The binder covers a mostly helical surface on a HAMP domain-containing sensor histidine kinase from Arcobacteraceae. Leucine, isoleucine, phenylalanine and methionine side chains lie there among amides and charged groups, with a few loops alongside. The binder is a 64-residue miniprotein that lays two helices across this surface.

Target sequence: MLNTSVYLSDTIDDFRYFFKPQKDKEIFYLRNCCKRTIDLIRPNFIENNITIIENIEDLKINGYESELIQVLINILNNAKDALLLTKDDRFIFIDVIKDDKKALIKIKDNAGGIDANIIPKVFEPYFTTKHKHFGTGIGLYMCQEIISKHMDGEIDISNVKFDYKDKQYDGTLVEITLNIEE

Starting binder sequence: MSRLDRAFEKLMREQNEFAKARVDLFSSSDENDRRRNYARYRKAYKRFLDAFDEYLAAVEEEEQ

Modelled complex:
Amino acid sequence: MLNTSVYLSDTIDDFRYFFKPQKDKEIFYLRNCCKRTIDLIRPNFIENNITIIENIEDLKINGYESELIQVLINILNNAKDALLLTKDDRFIFIDVIKDDKKALIKIKDNAGGIDANIIPKVFEPYFTTKHKHFGTGIGLYMCQEIISKHMDGEIDISNVKFDYKDKQYDGTLVEITLNIEE
Amino acid sequence: MSRLDRAFEKLMREQNEFAKARVDLFSSSDENDRRRNYARYRKAYKRFLDAFDEYLAAVEEEEQ
């Protein structure tokens, strides 16, 4: 097995191709897209005691892989920022499942969820620049622009309760729905 | 704050600027606007790659 730095070196060479401006949608595979995303953030998340649990079905998408990677990184980094405020075990669950003709990407943390009063506002254009809970980025507004307008999908956020290893947790669930190619 | 943390935070900032530049490019109103937005997108892309190189270097240091 290659070590992390050699693997990331190969990944950045691939990203030099994928992050160049592209004019048209292209076919890509969600498992590879997710693997590239996770491998990029994993060294930092391990340093911060965050465990990533993956269950990823391989599904084909016609779209903009580099933009989807950017969306996933943003969502994962938001989850990390929330988890850093907790004193409990730190988990992120990434599930990709086929639901009829759609791919459902679920990203779930155990960071306690978000204030119900905030949920209707999280996709507003300037929300993330005014609210430190969601990090330093362009936030969920740009994620929604990419998913809805560029990839004809849907993105949603909710609070969830769930059990893992005989403990109950509260967290945030982000769901992305994309059309499967074939 | 570790070198890995600092490099990762910089990478996240440049990734966000890169994403914004891409959305702006998609939203260009005319050919002159598109040319300006394309130039900004290319610059943001290069900054993102430079930040990624710095992050890779920090990861390599942790592995020694």

All structures and binding outcomes here are computed, and none is measured. Mutations are always in the binder, and each design is built from and compared with the working design, the best one so far.

Leu4→Tyr + Tyr45→Val + Glu63→Thr scores far below the starting design. Leu4 rests against target Glu47, Tyr45 hydrogen-bonds to the backbone of target Arg16 and touches Phe19 and Lys20, and Glu63 bonds to target Thr4 and Ser5. The shorter replacements at 45 and 63 may fall short of those partners, but the variant cannot be placed reliably and no single cause emerges.

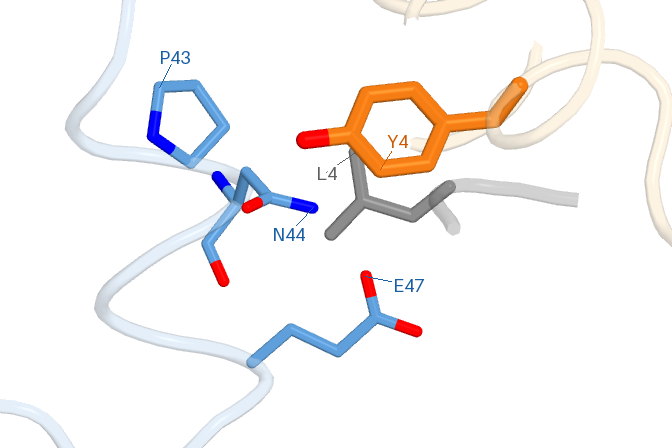
Leu4→Tyr near target Pro43, Asn44 and Glu47, with the old side chain gray, the new one orange and target residues blue. The close-ups each come from a single predicted structure, whose polar contacts are dashed; a bond that most other predictions lack is treated as absent in the text.

With Ala19→His, predicted affinity is much lower. The alanine's methyl group sits against target Gln70 and Ile138. The model finds no dependable pose for the histidine variant, which suggests that a rigid, polar ring fits this spot poorly.

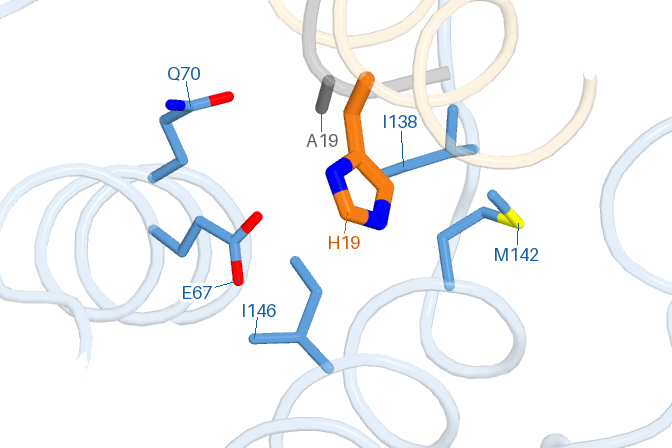
Ala19→His among target Glu67, Gln70, Ile138, Met142 and Ile146.

Gln15→Met leaves predicted affinity about level, so glutamine stays. Methionine preserves the packing on target Gln70 and Ile73 but loses the hydrogen bond to the Gln70 backbone. Either that bond adds little as glutamine makes it, or nonpolar contact compensates.

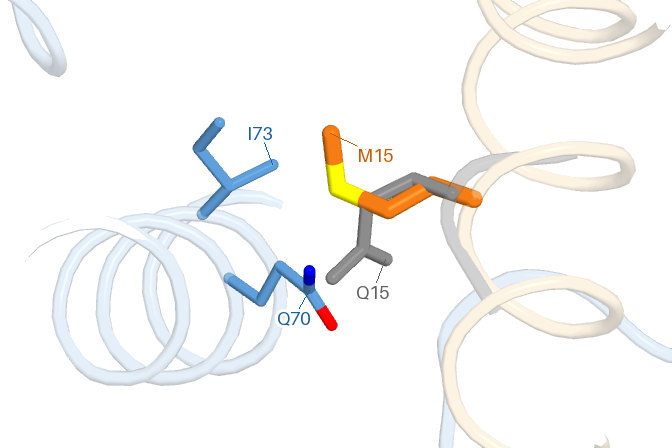
Gln15→Met beside target Gln70 and Ile73.

Asp5→Asn + Ala19→Arg + Phe48→Trp is predicted to destabilize the complex severely. Originally, Asp5 hydrogen-bonds to target Asn44 and Asn48, and binder Phe48 leans on target Phe19. A charged arginine in the alanine's place is a plausible culprit, though the three changes are inseparable and the new binding mode is uncertain.

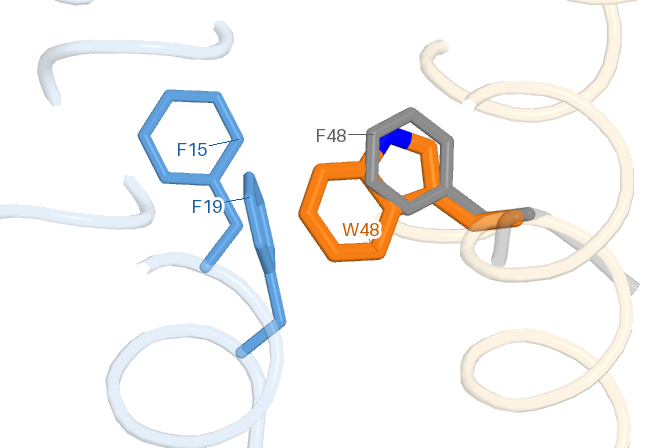
Phe48→Trp, overlaid on the earlier pose, near target Phe15 and Phe19.

Lys20→Arg scores alongside the working design and is not kept. Binder Lys20 only grazes target Met142, whereas arginine lies against Ile138. Both are long and positively charged, and the small contact shifts nearby bring no net benefit.

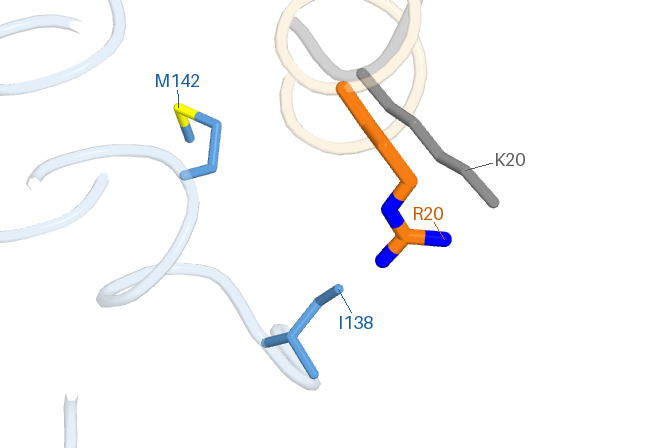
Lys20→Arg next to target Ile138 and Met142.

For Met12→Asn + Phe26→Glu + Asp53→Trp, predicted affinity is far lower. The original residues supply methionine packing on target Ile73 and Asn77, ring contact with target Tyr64 and His150, and a salt bridge to target Arg16. Each replacement changes the relevant chemistry, and no credible pose remains to show which matters most.

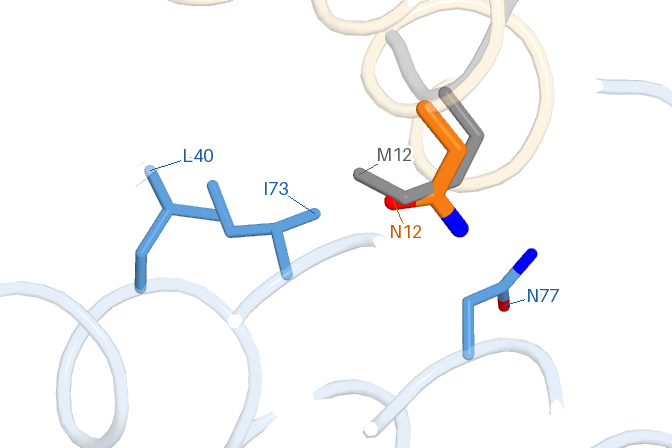
Met12→Asn, overlaid on the earlier pose, with target Leu40, Ile73 and Asn77.

Ala19→Met is predicted to stabilize the complex, and this becomes the working design. Methionine keeps contact with target Gln70 and trades Ile138 for Met142, Cys143 and Ile146. The site evidently has room for more than a methyl group. A flexible, nonpolar chain can probably bend into this hydrophobic patch in a way that histidine cannot.

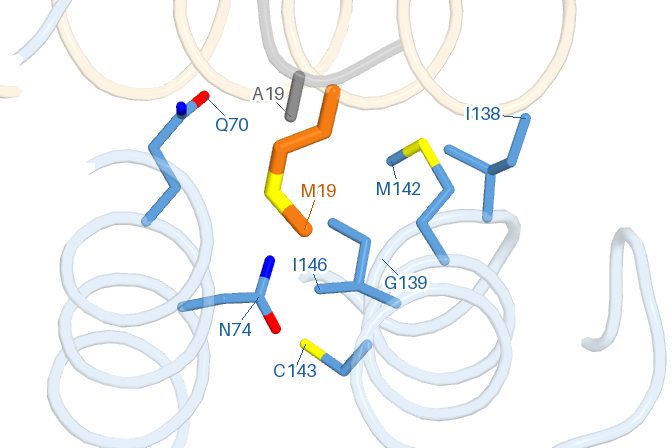
Ala19→Met with target Gln70, Asn74, Ile138, Gly139, Met142, Cys143 and Ile146.

Leu4→Val + Asp5→Glu + Glu60→Thr makes no clear predicted difference and is set aside. Valine still touches target Glu47, and threonine merely brushes target Ser5. Glutamate retains the bonds to target Asn44 and Asn48 and adds a salt bridge to Lys80, but stays near the like-charged Glu47. An added ion pair does not guarantee a better design.

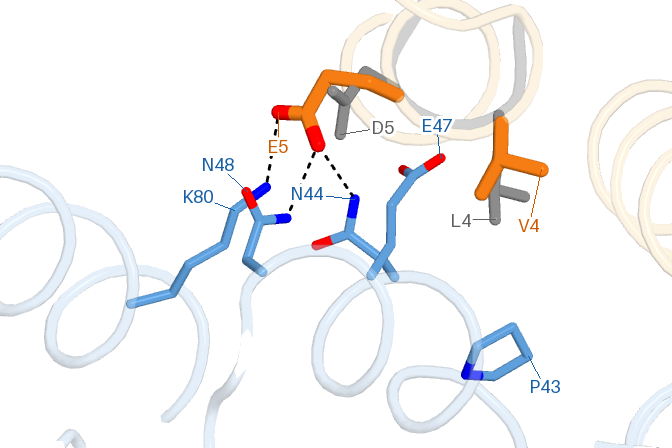
Asp5→Glu and Leu4→Val near target Pro43, Asn44, Glu47, Asn48 and Lys80.

Predicted affinity is essentially unchanged by Arg34→Glu, and arginine stays. Neither side chain has a lasting contact with the target, which probably explains why even a charge reversal passes unnoticed.

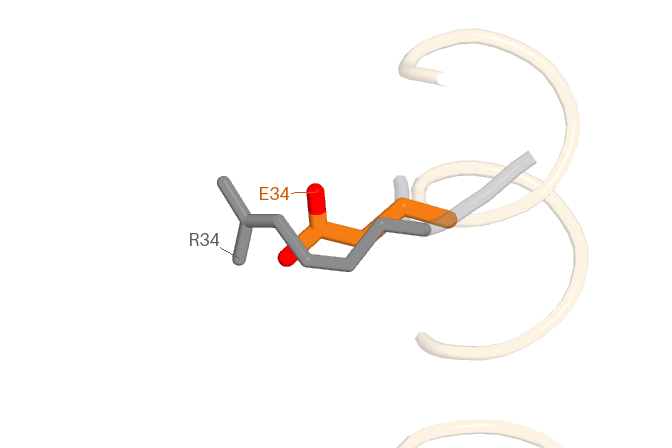
Arg34→Glu, with no target residue close enough to draw.

Phe26→Gln + Phe52→Ile + Tyr55→Gly scores far below the working design. Phe26 meets target His150, Phe52 covers target Phe15 and Leu40, and Tyr55 both touches Leu40 and bonds to its backbone. All these rings disappear, and glycine may also loosen the helix. With no trustworthy pose, these remain possible explanations only.

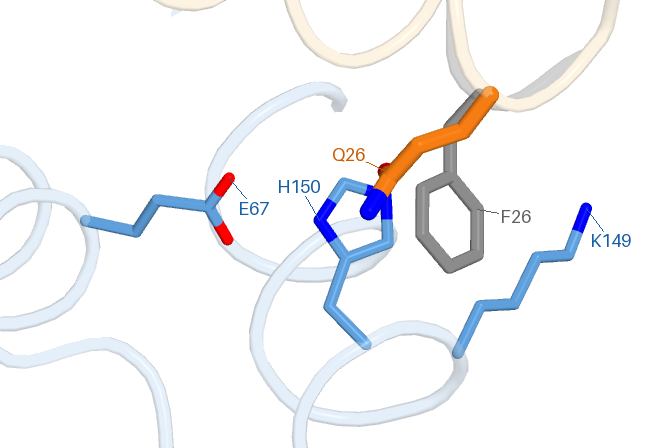
Phe26→Gln, overlaid on the earlier pose, near target Glu67, Lys149 and His150.

Met12→Ser + Met19→Gln + Arg22→Tyr is predicted to destabilize the complex greatly. Polar groups replace the methionines that face target Ile73 and the Met142 patch, and tyrosine cannot reproduce the salt bridge from Arg22 to target Glu67. The variant has no well-defined placement, so the loss cannot be apportioned.

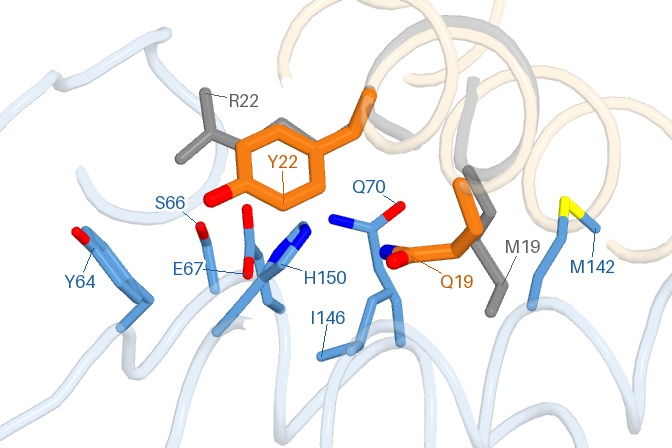
Arg22→Tyr and Met19→Gln, overlaid on the earlier pose, with target Tyr64, Ser66, Glu67, Gln70, Met142, Ile146 and His150.

Asp5→Ala + Phe8→Met + Phe52→Tyr scores on a par with the working design and is not adopted. Alanine gives up the hydrogen bonds to target Asn44 and Asn48. Methionine keeps target Asn44 but loses Ile41 and Phe45, while tyrosine covers target Phe15 and Leu40 as before. The contacts do not explain why these losses cost so little.

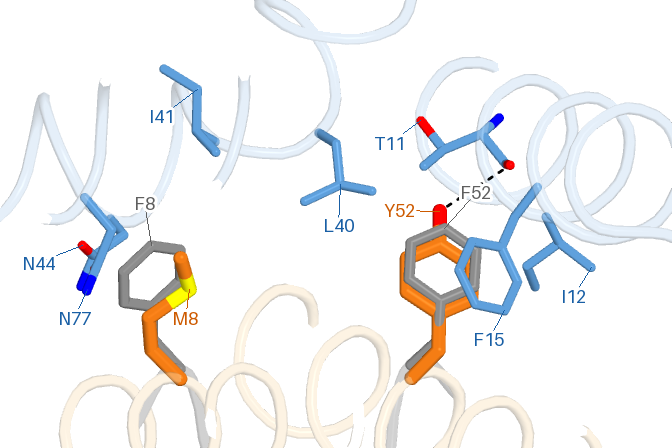
Phe8→Met and Phe52→Tyr with target Thr11, Ile12, Phe15, Leu40, Ile41, Asn44 and Asn77.

With Gln15→Asn, predicted affinity is much higher, and the mutation joins Met19 in the working design. Asparagine keeps the bond to the backbone of target Gln70, adds a bond to its side chain and packs against Ile73. Binder Arg22 also gains hydrogen bonds to target Ser66 and Gln70. Since methionine at 15 was neutral, the gain probably reflects how precisely the shorter amide is positioned.

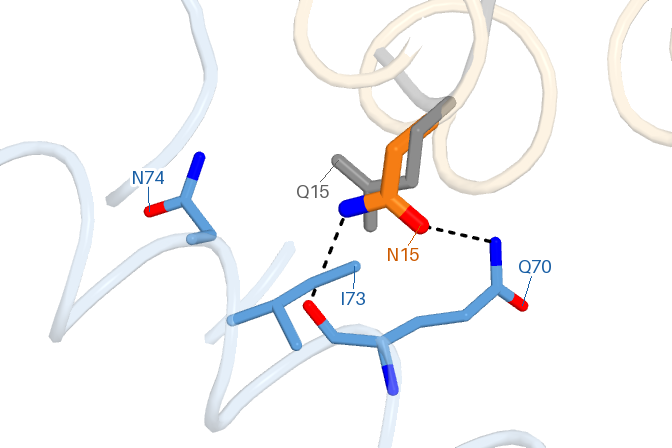
Gln15→Asn beside target Gln70, Ile73 and Asn74.

Ser27→Lys barely moves predicted affinity, so serine is retained. Serine has no stable partner, while lysine hydrogen-bonds to target Tyr141 and forms a salt bridge with Glu145. It also approaches the positive target Lys149, and that repulsion may cancel the benefit.

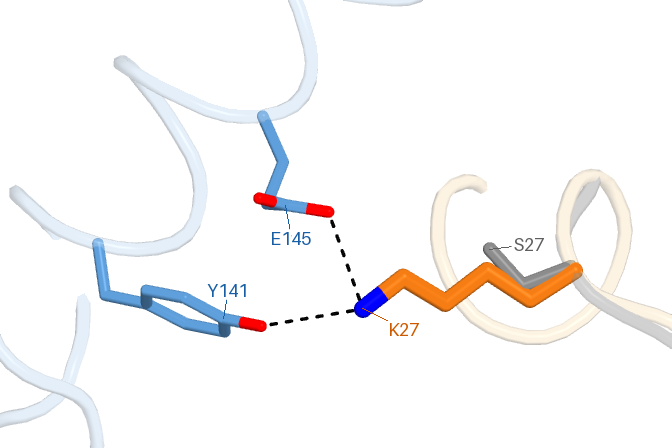
Ser27→Lys near target Tyr141 and Glu145.

Asn15→Ser + Phe26→Tyr + Leu49→Met scores below the working design and is dropped. Serine still hydrogen-bonds to target Gln70 but no longer packs on it or Ile73. Tyrosine keeps target His150 and exchanges Lys149 contact for a bond to the Gln22 backbone, while methionine keeps target Arg16 but loses Ile12. Thinner packing overall is a reasonable inference, although no mutation is isolated.

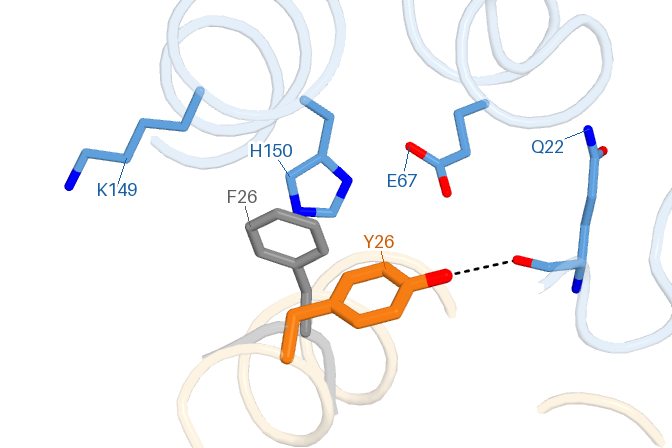
Phe26→Tyr with target Gln22, Glu67, Lys149 and His150.

Asn16→Gln + Phe18→Leu + Phe52→Leu is predicted to stabilize the complex, and all three are carried forward. Glutamine keeps the hydrogen bond to target Asn74 and extends to bond with Thr136 and touch Gly139. Leu18 preserves contact with target Gln70. Leu52 retains target Phe15, but exchanges Leu8, Thr11, Ile12 and Leu40 for Arg16 and Phe19. Binder Arg22 loses its bonds to target Ser66 and Gln70, so these seem dispensable. The credit belongs to the combination.

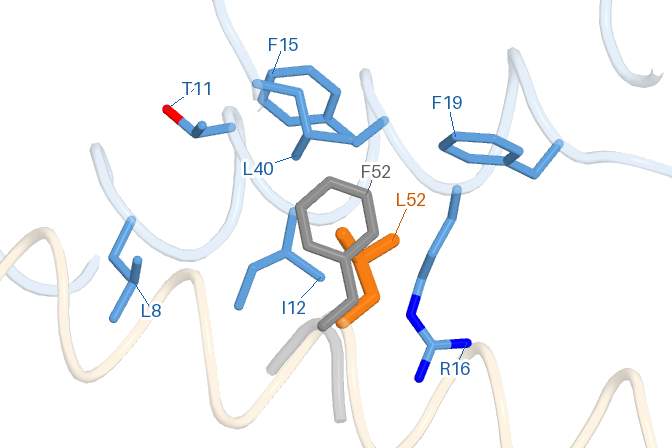
Phe52→Leu with target Leu8, Thr11, Ile12, Phe15, Arg16, Phe19 and Leu40.

Leu4→Asn scores about the same as the working design, which keeps leucine. Leucine lies against target Pro43, Asn44 and Glu47, whereas asparagine lets go of Pro43 and hydrogen-bonds to the other two. Polar and nonpolar contacts appear interchangeable here.

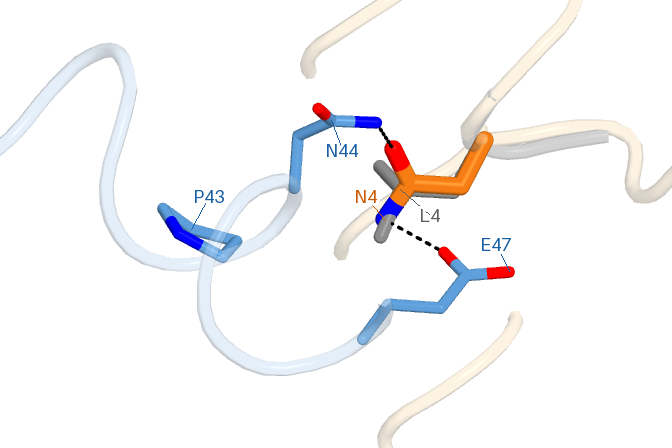
Leu4→Asn near target Pro43, Asn44 and Glu47.

The best design overall carries Gln15→Asn + Asn16→Gln + Phe18→Leu + Ala19→Met + Phe52→Leu. Its predicted affinity is far higher than that of the starting design, and its interface is modelled with confidence.

Final binder sequence: MSRLDRAFEKLMRENQELMKARVDLFSSSDENDRRRNYARYRKAYKRFLDALDEYLAAVEEEEQ

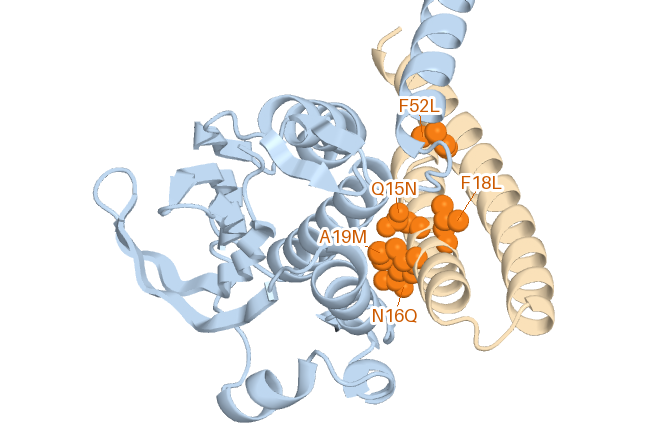
The final complex, with the target pale blue, the binder pale orange and side chains that differ from the start as orange spheres.

The predictions favor, above all, a close fit around target Gln70. Binder position 19 does best with a flexible, nonpolar methionine reaching target Met142, Cys143 and Ile146, and position 15 with a short amide bonding to both the backbone and side chain of Gln70. Glutamine at 16, bridging target Asn74 and Thr136, is favored together with leucines at 18 and 52.

Around this center, the preferred models keep binder Met12 on target Ile73, Phe26 on target Tyr64 and His150, Tyr45 and Phe48 on target Phe19, and Tyr55 on target Leu40. They also pair binder Arg22 with target Glu67 and binder Asp53 with target Arg16. These positions were changed only in combinations, so their individual importance is uncertain.

The predictions argue against histidine at 19 and, less directly, against other polar residues there or stripping several packing side chains at once. Binder positions 4, 20, 27 and 34 tolerate the single substitutions tried, but extra hydrogen bonds or salt bridges at 4 and 27 bring no predicted gain.